A lone cysteine sits amid the helices of this binding site, on an integral membrane protein from Streptomyces. Every structure and outcome here is computed, so binding is predicted and never measured.

Target: MLGTVLGSGVTYVFQRRTTERGEHFARAEKLRQERIDAYCAYAGALLNYRRVLVHRWYVTHENRPDEDTPELREQVYELRYAAQEAMFRAQMLSDDPALVELSERIMEHVTELHRAEDRDRLTDIRERSRQAVRDFIAAATPHVR

Starting minibinder: MSSDDESEERDLEIVLEALDAILDFLDGDEATPEDLEEHLKSIFPDADSDSPDAEIADALFESVKKQIRRS

Binder helix 3 runs past that cysteine, C40, while helix 1 lies along the target's R130 and R134. Each round mutates the incumbent, the best design so far, and is judged against it.

## Round 1

Q: Binder D11 grazes target R145, and binder P52 rests against it. Does D11E+P52D favour or disfavour predicted binding?

A: It disfavours it. The model cannot place the variant with confidence, so contacts offer no explanation.

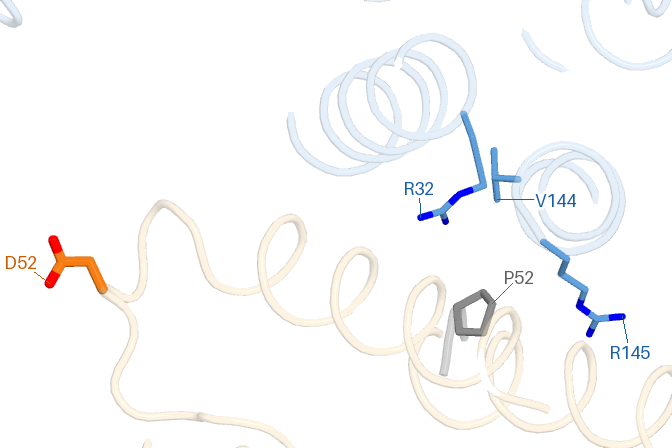
P52D laid onto the earlier pose near R32, V144 and R145, with the old side chain gray, the new orange and target residues blue. In every panel, a dashed line is a polar contact in that particular model; the text follows the consensus of the predictions, so the two can differ.

## Round 2

Q: Binder L23 nestles against target L47 and R130. Would L23I be a step backward?

A: No, a predicted step forward, and it is kept. I23 has the same partners, so its different branching may simply fit better.

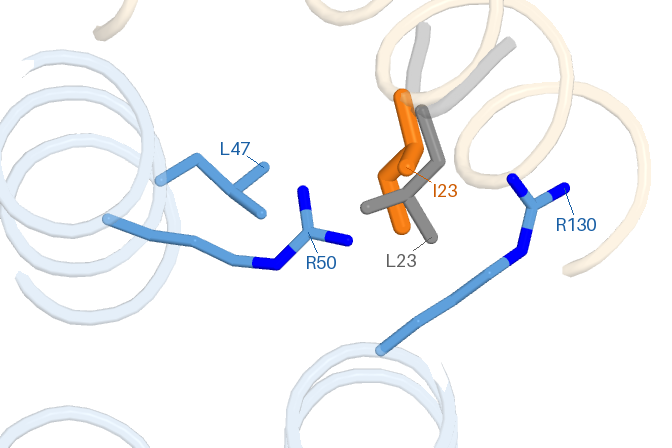
L23I beside target L47, R50 and R130.

## Round 3

Q: Binder S63 hydrogen-bonds to the target's C40 backbone, and I68 brushes R51. Is S63V+I68V beneficial, detrimental or neutral?

A: Detrimental, by prediction. V63 trades the hydrogen bond for packing on G44, and V68 has no lasting contact. Binder E8 pairs with R145, but L60 loses target I137.

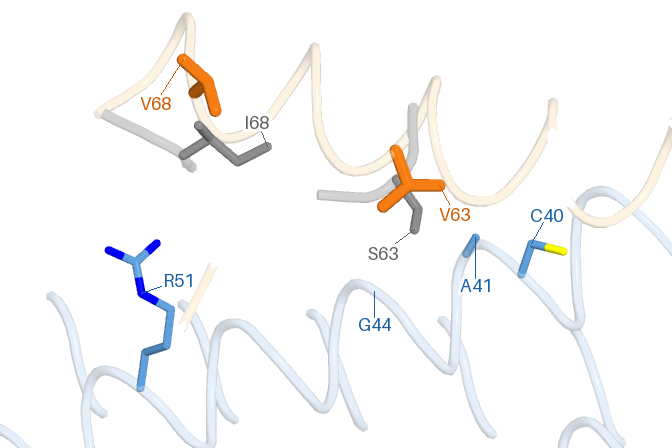
S63V+I68V with target C40, G44 and R51.

## Round 4

Q: Does S63V alone, replacing that same hydrogen-bonding serine, bring stronger binding than the incumbent's?

A: No, predicted binding weakens. V63 again meets G44 and L60 leaves I137, though binder I56 gains I36. In this setting, the new packing apparently cannot repay the losses.

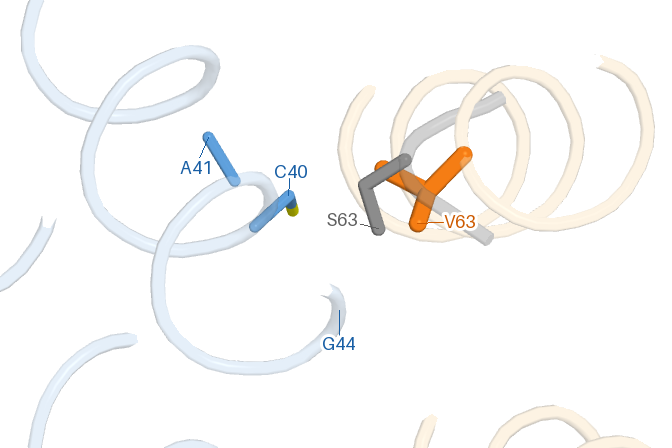
S63V near target C40, A41 and G44.

## Round 5

Q: Binder A59 lies against target C40. Does A59R favour or disfavour binding?

A: It disfavours predicted binding, although R59 hydrogen-bonds to Q33, forms a salt bridge with D37 and touches I36 and C40. The contacts leave this unexplained; confining a long, flexible side chain may be costly.

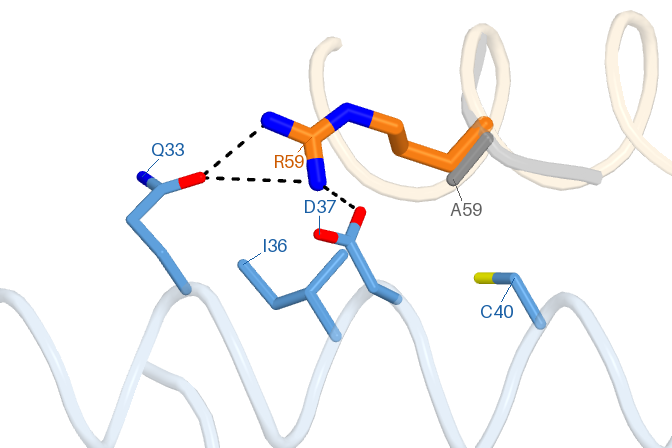
A59R among target Q33, I36, D37 and C40.

## Round 6

Q: Binder D53 forms a salt bridge with target R145. Would D53P set the design back?

A: No, modelled binding improves, and it joins L23I. P53 makes no stable contact, but binder E8 and D11 now form salt bridges with R145, while E8's backbone bond to it and L12's contact with T141 lapse. Proline may also steady the start of helix 3.

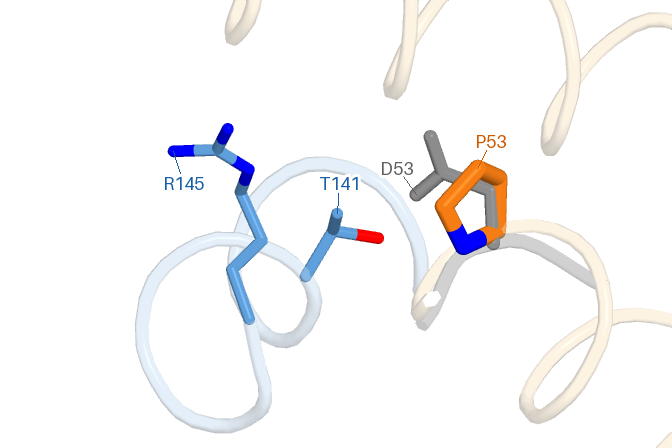
D53P near target T141 and R145.

## Round 7

Q: Binder loop residue P45 has no regular target partner, and A59 touches C40. Which label fits P45G+A59R: beneficial, detrimental or neutral?

A: Detrimental, the model says. R59 repeats its earlier contacts, and G45 makes none that last. The pose moves, with binder L16 gaining I137 and P52 losing R145. Glycine may loosen the loop, but A59R already lost by itself.

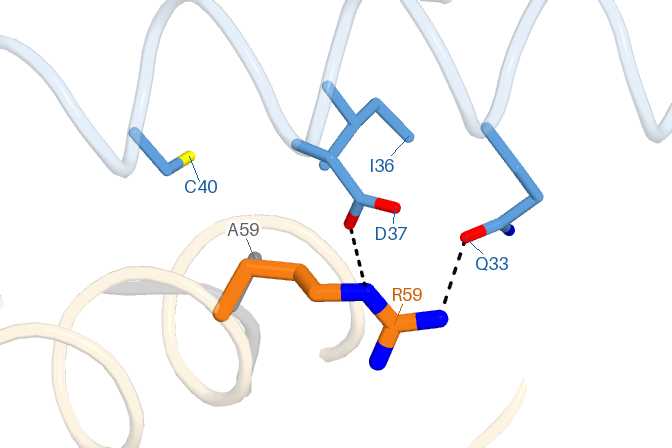
A59R with target Q33, I36, D37 and C40.

## Round 8

Q: Binder L12 leans on target A138, and E55 now sits near the like-charged E29. Does L12A+E55D strengthen binding?

A: No, computed binding weakens. D55 forms a salt bridge with R32, but A12 only skims T141 as binder L16 takes up A138. Lost leucine bulk could be responsible, though neither mutation is tested alone.

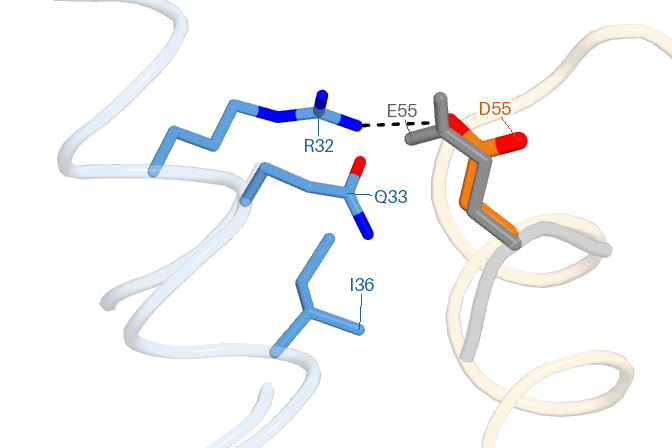
E55D near target R32, Q33 and I36.

## Round 9

Q: Binder S63 still bonds to the target's C40 backbone. Does S63F help or hinder binding?

A: It hinders it, by prediction. F63 spreads over A41, G44 and A45 without the hydrogen bond. The ring may be too bulky where the helices approach closely.

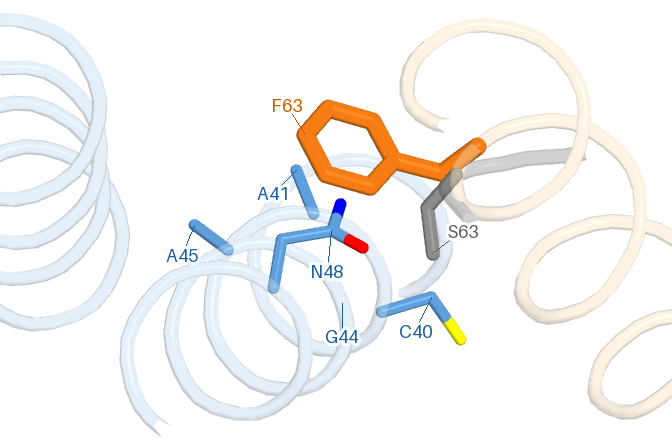
S63F facing target C40, A41, G44 and A45.

## Round 10

Q: Binder L60 presses on target C40 and I137. Would L60Q be a step backward?

A: Yes, predicted binding worsens greatly, and no reliable pose emerges. A polar amide probably suits this hydrophobic patch poorly.

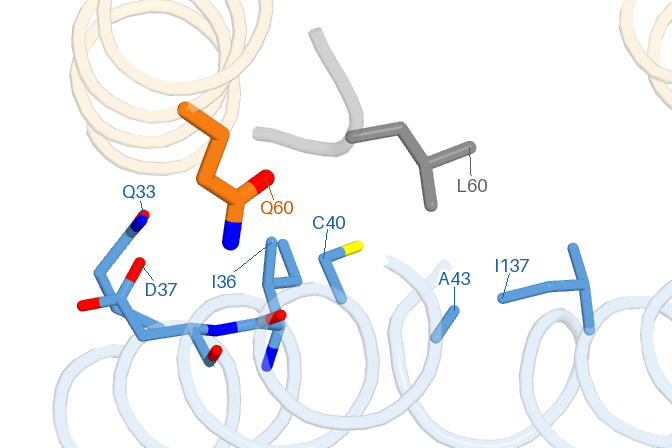
L60Q laid onto the earlier pose near target C40, A43 and I137.

## Round 11

Q: Binder E55 remains near target E29, and S63 bonds to C40. Is E55Q+S63V beneficial, detrimental or neutral?

A: Beneficial in the model, and both mutations are kept. Q55 hydrogen-bonds to R32 and touches I36, while V63 covers G44 and makes a backbone hydrogen bond to N48. Binder I56, L60 and Q67 gain C40, A43 and L79 respectively.

Removing charge repulsion may let helix 3 settle closer. S63V lost alone, but that was before D53P, and E55Q is untested alone, so the credit stays with the pair.

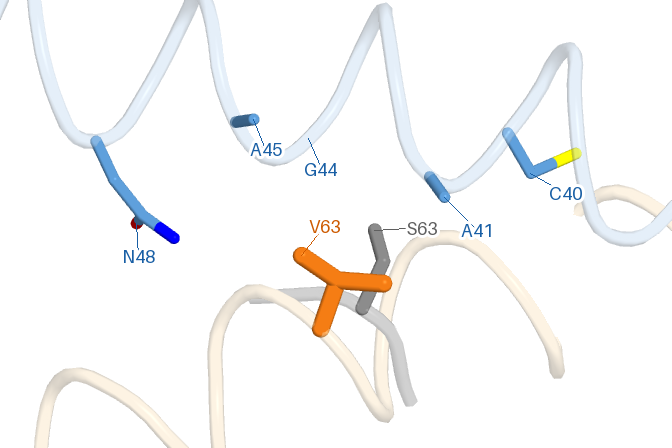
S63V alongside target C40, G44 and N48.

## Round 12

Q: Binder L60 now contacts target A43 as well as C40 and I137. Does L60Q outdo this incumbent?

A: No, predicted binding is far weaker, again without a trustworthy pose. The improved surroundings do not seem to relieve the need for a hydrophobic side chain.

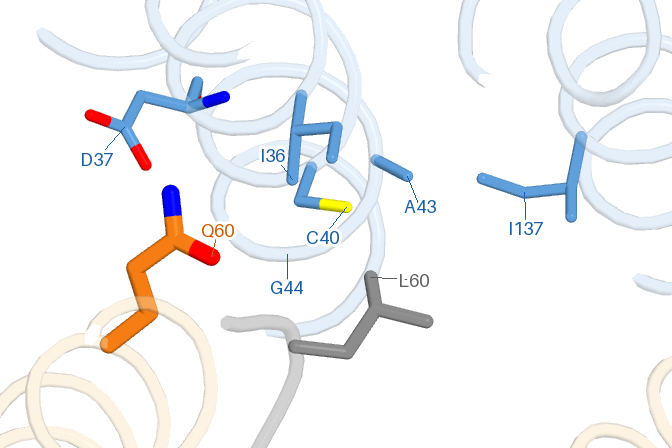
L60Q laid onto the earlier pose among target C40, A43 and I137.

## Round 13

Q: Binder D50, in a loop, has no consistent target contact, and P52 rests on R145. Does D50G+P52G favour or disfavour binding?

A: It disfavours computed binding. G50 stays unengaged, and G52 merely brushes R32, V144 and R145. Binder I56 gains T141, but V63 loses its bond to N48. The glycines may leave the start of helix 3 too flexible.

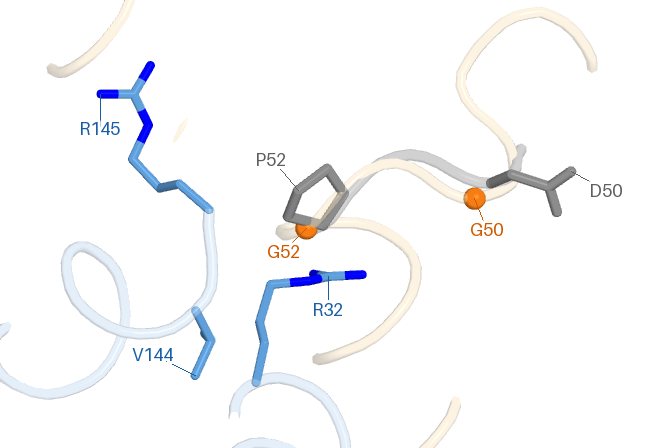
D50G+P52G with target R32, V144 and R145.

## Round 14

Q: Binder I23 sits against target L47 and R130, and V64 grazes N48. Would I23V+V64D lose ground?

A: Yes, a great deal by prediction, and the pose becomes uncertain. Shrinking a hydrophobic contact or putting a charge near the interface could each be the cause.

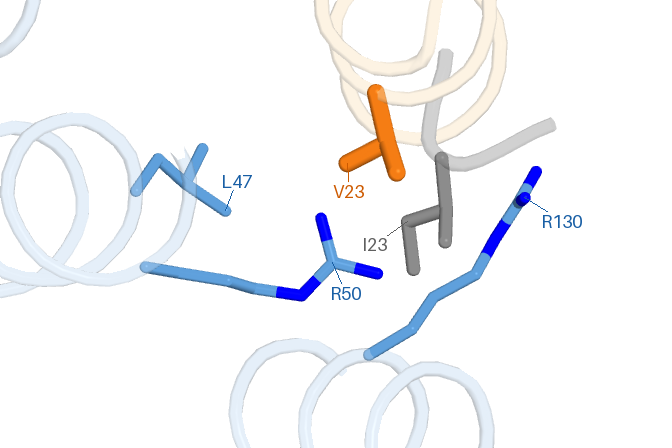
I23V laid near target L47, R50 and R130.

## Round 15

Q: Binder K41, on helix 2, has no lasting target contact. Is K41R beneficial, detrimental or neutral?

A: Neutral, as modelled, so the incumbent stays. R41 keeps the charge and likewise finds no partner.

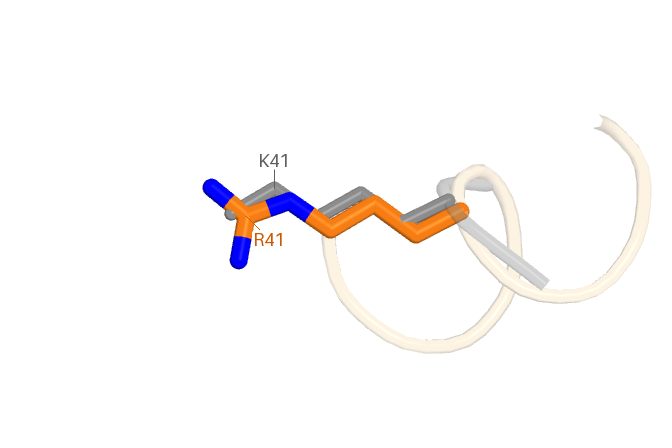
K41R, with no target residue close enough to draw.

## Round 16

Q: Binder D35, on helix 2, does not engage the target, while I68 now packs against R51. Does D35E+I68V bring stronger binding?

A: No, predicted binding roughly matches the incumbent's, and neither mutation is kept. E35 stays unengaged and V68 only skims R51, suggesting that this edge contact matters little.

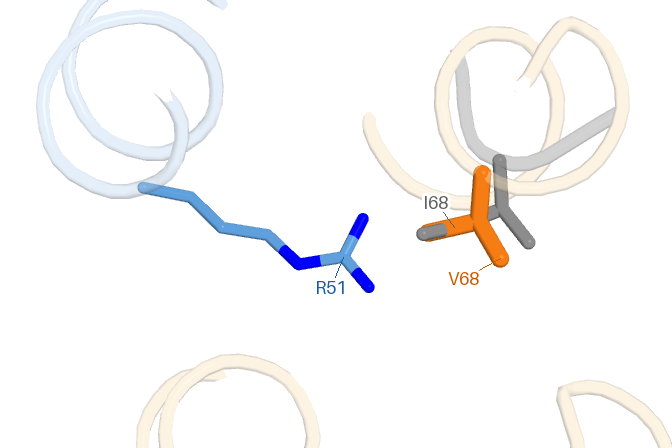
I68V beside target R51.

## Round 17

Q: Binder Q55 bonds to target R32 and touches I36, and A59 lies on C40. Does Q55K+A59N favour or disfavour binding?

A: It strongly disfavours predicted binding. K55 puts positive charge beside R32, and N59 sets a polar group against C40; either may hurt. Binder D27 regains R130, but S7 loses R145 and I56 loses V144.

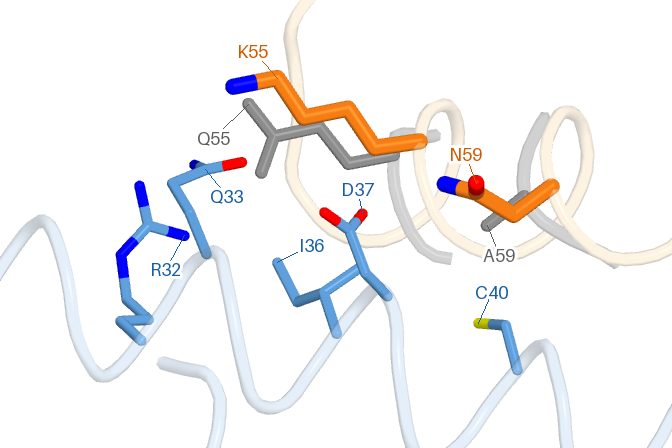
Q55K+A59N near target R32, I36 and C40.

## What the target wants

The best design carries L23I+D53P+E55Q+S63V. It is predicted to bind far better than the start, with a confidently modelled interface.

Final design: MSSDDESEERDLEIVLEALDAIIDFLDGDEATPEDLEEHLKSIFPDADSDSPPAQIADALFEVVKKQIRRS

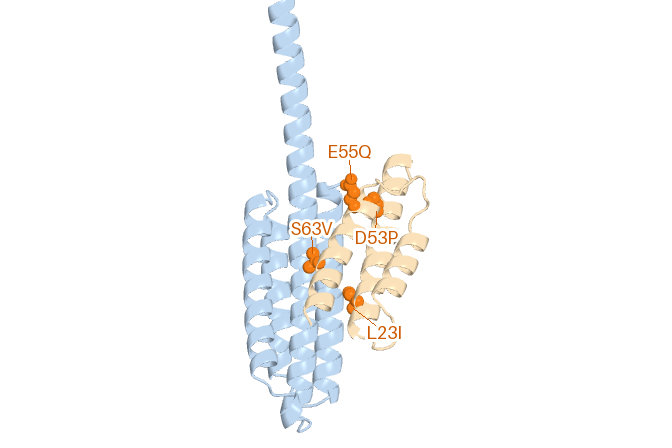
The final complex, with the target pale blue, the binder pale orange and side chains that differ from the start as orange spheres.

The predictions favour a hydrophobic centre, above all leucine at binder position 60 against target C40, A43 and I137. Binder I56 adjoins it, and L12, L16, L19, I23 and L26 extend the packing along helix 1, with isoleucine preferred to leucine at 23. Around this, binder D11, D20, D24 and D27 meet the target's arginines, and R70 pairs with its E78.

Along helix 3, the model favours prolines at 52 and 53, a small alanine at 59, and neutral Q55 together with compact V63. It disfavours a polar residue at 60, arginine at 59 and phenylalanine at 63. Positive charge at 55, aspartate at 64, smaller side chains at 12 or 23 and glycines in or beside the loop also look risky, though each is tested only in combination.